Mutational analysis of a minibinder against GlpE

The target is the bacterial thiosulfate sulfurtransferase GlpE.

Target sequence: MSTFKHLSVDQAQQLLQDDNCQIVDIRDQQSYSLNHIEGATHLHNENVAGFVDAADKNAPLIVYCYHGNSSQGAAQYFANQGFAEVYSMDGGFEQWRQLYPSVSDN

Starting binder sequence: EDEIEVYTPLNNPFVNFVEVGGEVYEMSNRELDEFIEAFQRGEEEELLRRVGPRPRPFEYFPIRFRRRR

Computed backbone of the complex, before any changes:
């Protein structure tokens, strides 16, 4: 049974250069709308099953939260759903925003 | 102790159960992230007062967080 791996913010930035890499944000809607990593899909109770059904489970998946704590449990959830290469980003969005650009929804 | 065990249900990535002092507390992802950060500062007790104990989930994956120096 597969398990998730840890990923630093710097490693996440490098991995996202790969067009195949998927990234998901498990923070609340207001936090995501205010600021998030470009390309991140916002996941929540109402859409996570649809995401799992549609996703390419062989592509790398980065999961991030606020500080890198709750993303670990979420990453293991995706590993259990059959994703072959799942990462939890240490430091979460709060560390990402100190180092790299982010985007807002309008 | 200098370690917190978190139980993540196998089929719900948006809820977390945290064991502290033999009691289990249910937390959202935001609450868990804030709790673990507060735990790193020795300030976790204030967050626990809001939530009464809950049974731990039947099927879960345990994740342990260790206090940093």

All structures and outcomes below are computational predictions, not measurements of binding.

(1) Compared with the parent, meaning the best design so far and here the starting binder, T8S with P13K is predicted to bind far worse. Strand residue 8 still lies against target G73 as serine. Loop residue P13 rests on target A74 and Y77, whereas lysine only grazes target N45. Losing the proline's compact nonpolar contact is a plausible cause, and new hydrogen bonds from binder F14 and N29 evidently do not compensate.

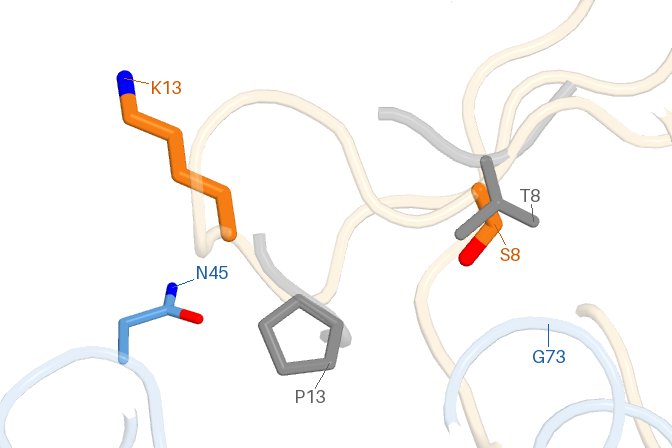
P13K and T8S near target N45 and G73, with the old binder laid onto the new pose, old side chains in gray, new ones in orange and target residues in blue. Each close-up shows one of several predicted models, with close polar atoms joined by dashes; the description keeps to bonds found in a majority of the models.

(2) D33T with F65H greatly weakens predicted binding, and no reliable pose emerges. In the parent, D33 of the first helix nestles against target C65, Y66, H67 and N69, hydrogen bonding to the backbone of Y66, H67 and S70. Threonine is probably a poor substitute for a carboxylate that can accept several such bonds. Binder F65, which lies on target N69 and Q72, may also contribute.

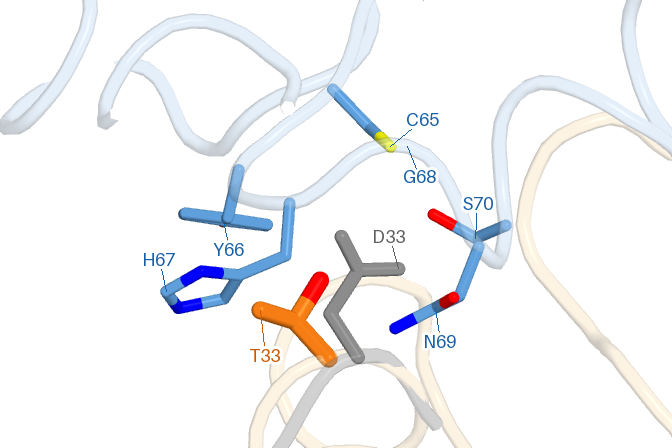
D33T beside target residues C65 to S70, with the variant laid onto the parent's pose.

(3) Introduced into the parent, T8V and E45R boost predicted binding, and this variant becomes the new parent. Valine replaces the threonine hydroxyl with a methyl group but touches target G73 only lightly. Position 45, in the binder's second helix, has no persistent target contact before or after. Binder F61 gains contact with target Y77, and binder I63 with target G73, which may explain the improvement, although neither mutation can be credited alone.

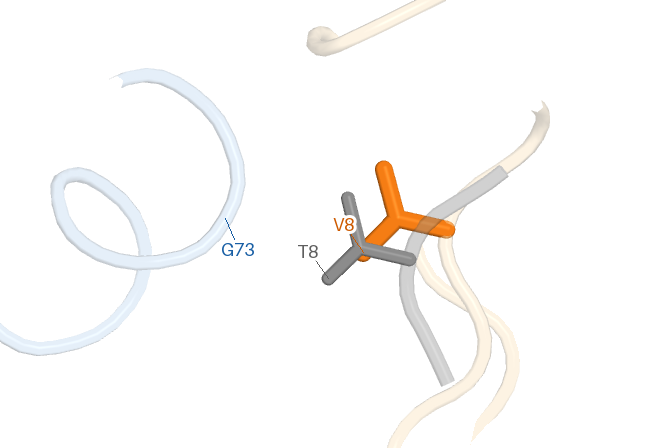
T8V beside target G73.

(4) F14G with L32V gives a weaker binder in the prediction. F14 extends from a binder loop onto target I26, L43, H44, N45 and V48, a largely nonpolar patch well suited to a phenyl ring. Glycine retains only a marginal contact with N45. Since helix residue 32 still meets target S70 as valine, the vacated patch is the likelier cause.

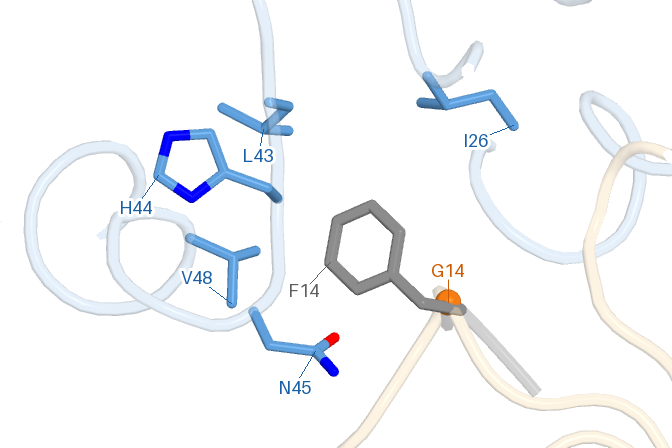
F14G with target I26, L43, H44, N45 and V48.

(5) Against the parent, the combination of F14V, R30I and F61M is computed to be far worse. Valine, like glycine, merely brushes target N45, so a small hydrophobic group appears insufficient at 14. Isoleucine preserves the contact of helix residue R30 with target Y66, but not its salt bridge to target D28 or hydrogen bond to target S31. Methionine at strand position 61 keeps target Q76 and Y77 while releasing G73.

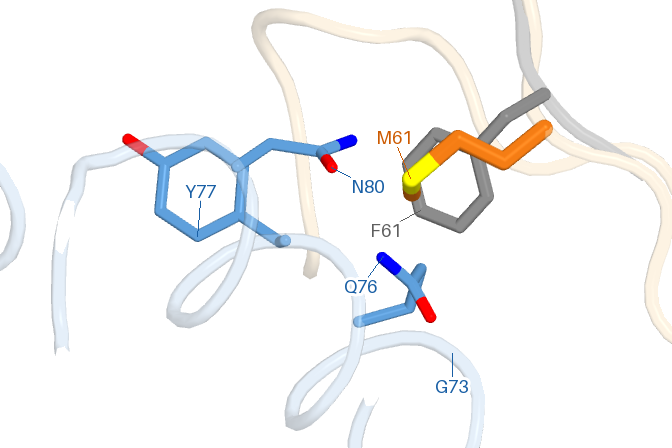
F61M with target G73, Q76, Y77 and N80.

(6) N29S, R30L and F65S sharply reduce predicted binding. Serine at 29 loosens the first helix's contact with target S70, leucine at 30 cannot pair with target D28 or S31, and serine at 65 loses hold of target N69 and Q72. Binder D33 also gives up part of its network, including hydrogen bonds to target G68 and N69, suggesting that it depends on the surrounding contacts.

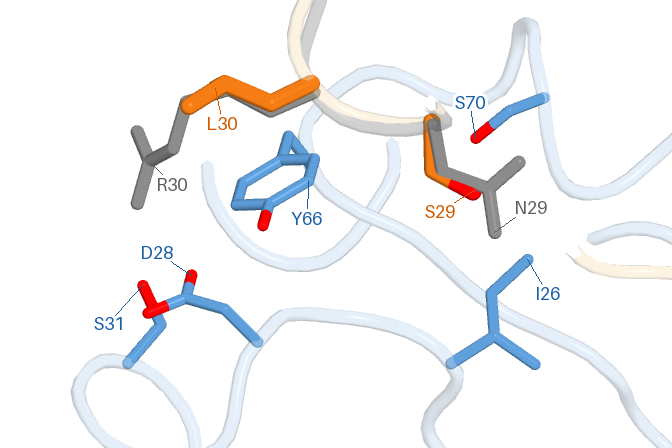
N29S and R30L with target I26, D28, S31, Y66 and S70.

(7) In the parent background, I36S and F61Y severely impair modelled binding. Helix residue 36 still touches target N69, but serine offers less nonpolar surface, and binder D33 and E37 each lose a hydrogen bond to N69. Tyrosine at 61 keeps target Q76 and loses G73 and Y77. The weakened bonding around N69 may matter more, though the two effects are not separated.

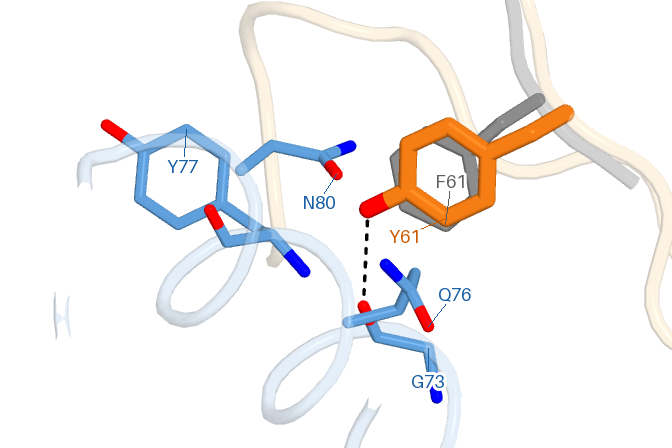
F61Y with target G73, Q76, Y77 and N80.

(8) L32F, V51F and I63L yield a stronger predicted binder, which is carried forward as the parent. Phenylalanine at 32 covers target N69 as well as S70, plausibly helping to enclose the site occupied by binder D33. Loop position 51 remains without a lasting target contact. Leucine at strand position 63 keeps target Q72 but drops G73 and Q76, and binder F61 loses target G73 and Y77. Those contacts thus seem dispensable, while the benefit cannot be assigned to one mutation.

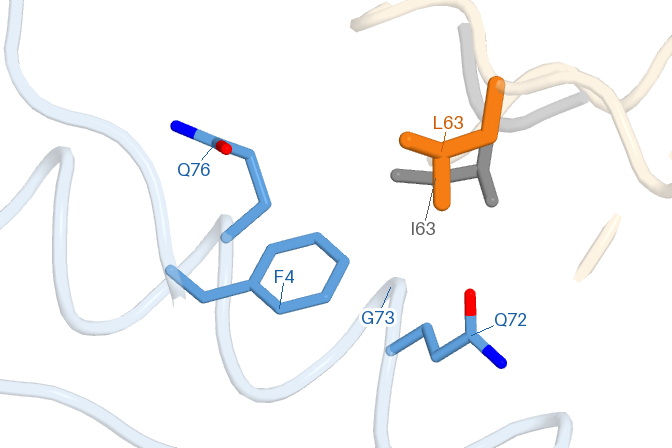
I63L with target F4, Q72, G73 and Q76.

(9) Relative to the parent, N16S with Q40N is about equivalent in predicted binding and is not retained. Strand residue N16 only skims target S70, and serine makes no consistent contact. Helix position 40 engages the target with neither side chain. Binder D33 regains a hydrogen bond to the backbone of target G68, without evident benefit.

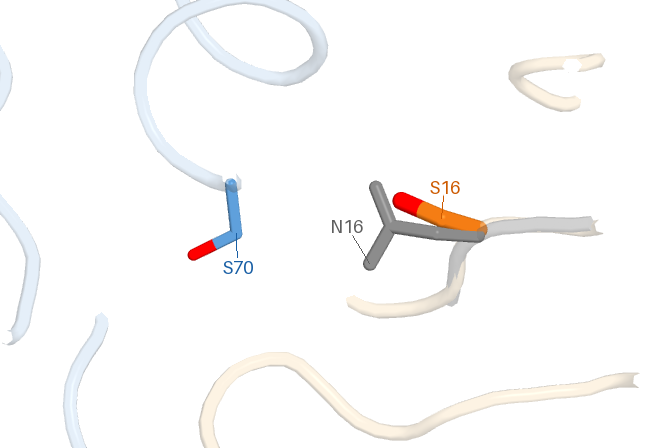
N16S near target S70.

(10) F14N, F32W and F65L greatly weaken computed binding, leaving no dependable pose. The parent's three phenylalanines respectively cover the target's patch around I26 and V48, its N69 and S70, and its N69 and Q72. Asparagine is probably too small and polar for the first site, tryptophan may crowd the second, and leucine lacks a flat ring for the third. Without a pose, these explanations remain conjectural.

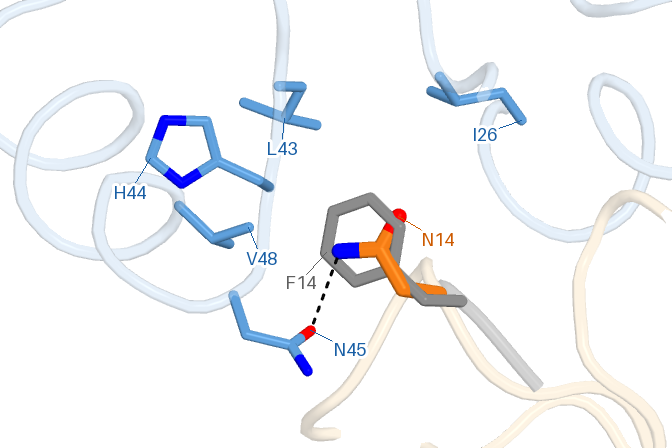
F14N with target I26, L43, H44, N45 and V48.

(11) Placed in the parent, N29V, L63H and F65L strongly impair predicted binding. Valine at 29 loses the asparagine's hydrogen bond to the backbone of target I26, although it contacts target I26, Y66 and S70 and bonds to S70 through its own backbone. Neither H63 nor L65 holds a steady contact, so this part of the binder's last strand releases target Q72 and N69, a likely source of the loss.

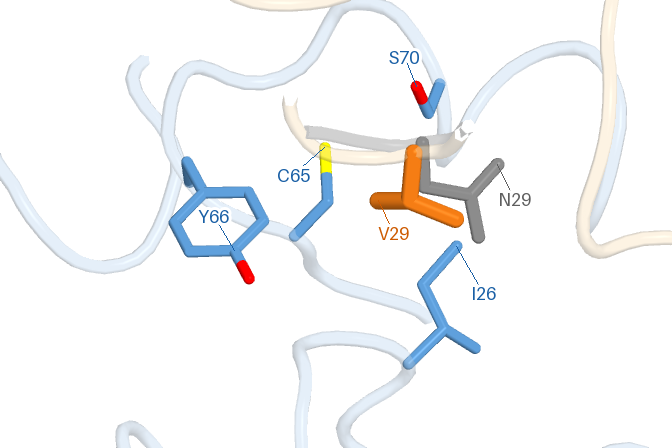
N29V with target I26, C65, Y66 and S70.

(12) D33Q with L63V leaves a much weaker binder by prediction. Glutamine touches target Y66 and H67 and hydrogen bonds to N69, but makes none of the aspartate's bonds to the target backbone. Binder E37 also loses target H67 and N69, while valine at 63 scarcely reaches target Q72 and G73. Polarity alone appears inadequate at 33, where the short, charged side chain probably matters.

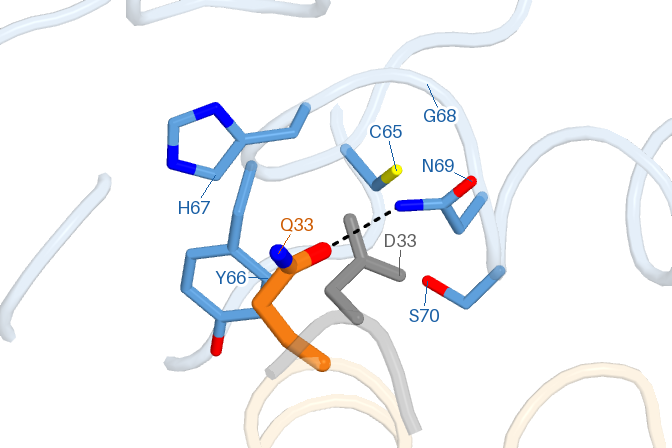
D33Q beside target residues C65 to S70.

(13) The variant carrying F14H, N16V and N29D is predicted to be far worse than the parent. Histidine retains target I26, H44 and N45 but misses L43 and V48, suggesting that a smaller, polar ring fits this patch poorly. Aspartate at 29 stays against target I26 and S70 but loses the hydrogen bond to the I26 backbone, presumably because it lacks the amide donor. Valine at 16 has no stable contact.

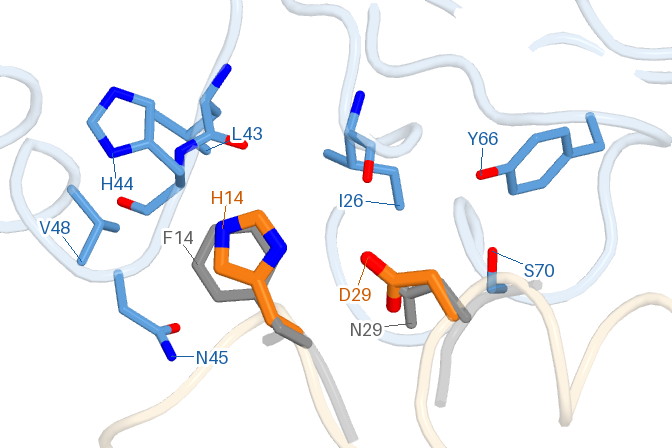
F14H and N29D with target I26, L43, H44, N45, V48, Y66 and S70.

(14) V8I with F32Y weakens modelled binding. Both positions keep their partners, target G73 for residue 8 and target N69 and S70 for residue 32, and the only loss is the contact of binder F65 with N69. The extra methylene or hydroxyl group may disturb a close fit, but the contacts offer no clear explanation.

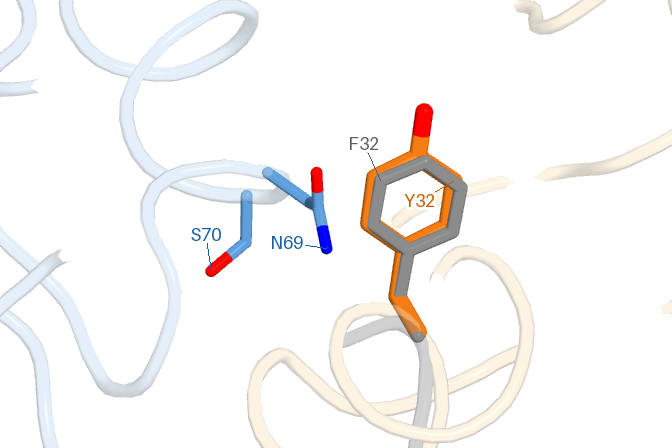
F32Y with target N69 and S70.

(15) Substituted into the parent, F14D and R30N greatly diminish predicted binding. Aspartate at 14 abandons the nonpolar patch and just reaches target N45. Asparagine at 30 keeps target Y66 but lacks the charge and length with which arginine engages target D28 and S31. The disturbance seems to spread, as binder N29 and D33 lose hydrogen bonds to the backbone of target I26 and H67, respectively.

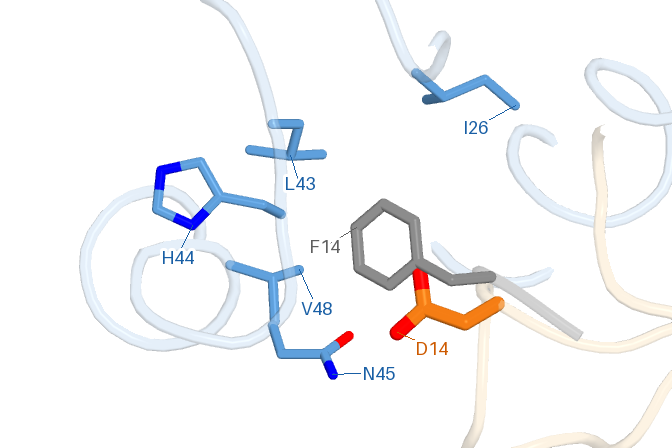
F14D with target I26, L43, H44, N45 and V48.

(16) N29W, D33L and E37H produce a far weaker predicted binder with no credible pose. All three alter one face of the first helix, where N29 bonds to target I26, D33 to the target loop around H67, and E37 to target N69. Leucine's side chain cannot accept hydrogen bonds, and tryptophan may be too bulky for its site, but the individual contributions are unresolved.

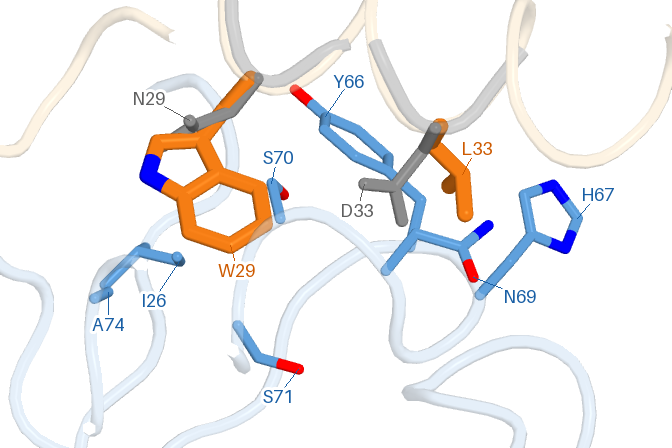
D33L and N29W near target I26, Y66, H67, N69, S70, S71 and A74, with the variant laid onto the parent's pose.

(17) With L10V, F61V and P62E, predicted binding is about equal to that of the parent, which is kept. Loop residue 10 remains in marginal contact with target Y77 and Q81, and strand residue 62 has no steady partner in either form. Valine at 61 retains target Q76 but loses M1, while binder L63 picks up target F4 and G73. An aromatic ring therefore seems unnecessary at 61 in this setting.

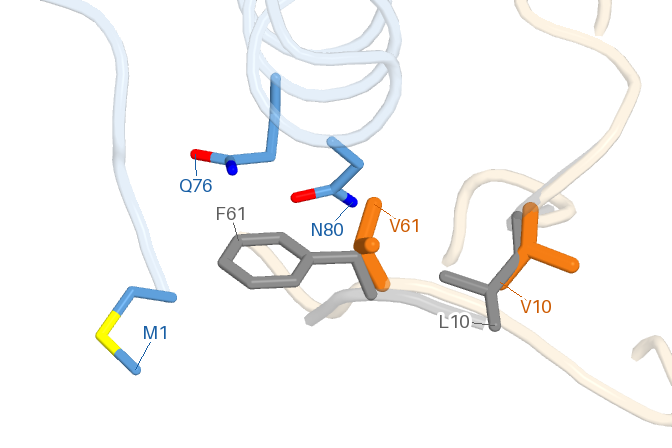
F61V and L10V with target M1, Q76 and N80.

The best design overall is variant 8, which differs from the start by T8V, L32F, E45R, V51F and I63L. It is predicted to bind far better than the starting binder, with a confidently modelled interface.

Final binder sequence: EDEIEVYVPLNNPFVNFVEVGGEVYEMSNREFDEFIEAFQRGEERELLRRFGPRPRPFEYFPLRFRRRR

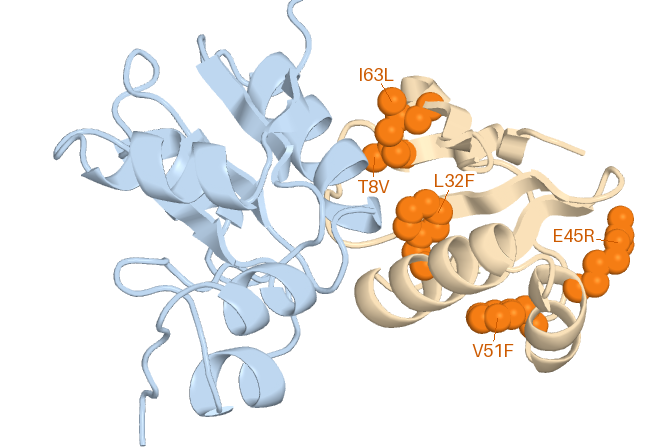
The final complex, with the target in pale blue, the binder in pale orange and side chains that differ from the start as orange spheres.

The predictions favor a binder whose first helix presents a precise set of polar groups, although every mutation was tested alongside others and single roles are inferred. Aspartate at 33 is central, bonding to the backbone of target Y66, H67 and S70. Around it, the favored residues are asparagine at 29 for the backbone of target I26, arginine at 30 for target D28 and S31, and isoleucine at 36 and glutamate at 37 for target N69.

Nonpolar contacts flank this network. The predictions favor phenylalanine at 14 for the target patch formed by I26, L43, H44, N45 and V48, at 32 for target N69 and S70, and at 65 for target N69 and Q72. The best design also places proline at 13 on target A74 and Y77, valine at 8 on target G73, and leucine at 63 on target Q72. Binder positions 10, 16, 40, 61 and 62 appear to tolerate at least the substitutions in variants 9 and 17. The changes to avoid, by these predictions, are replacing D33, removing the charge at 30, putting smaller or polar side chains at 14 or 65, and, more tentatively, enlarging F32 to tyrosine or tryptophan.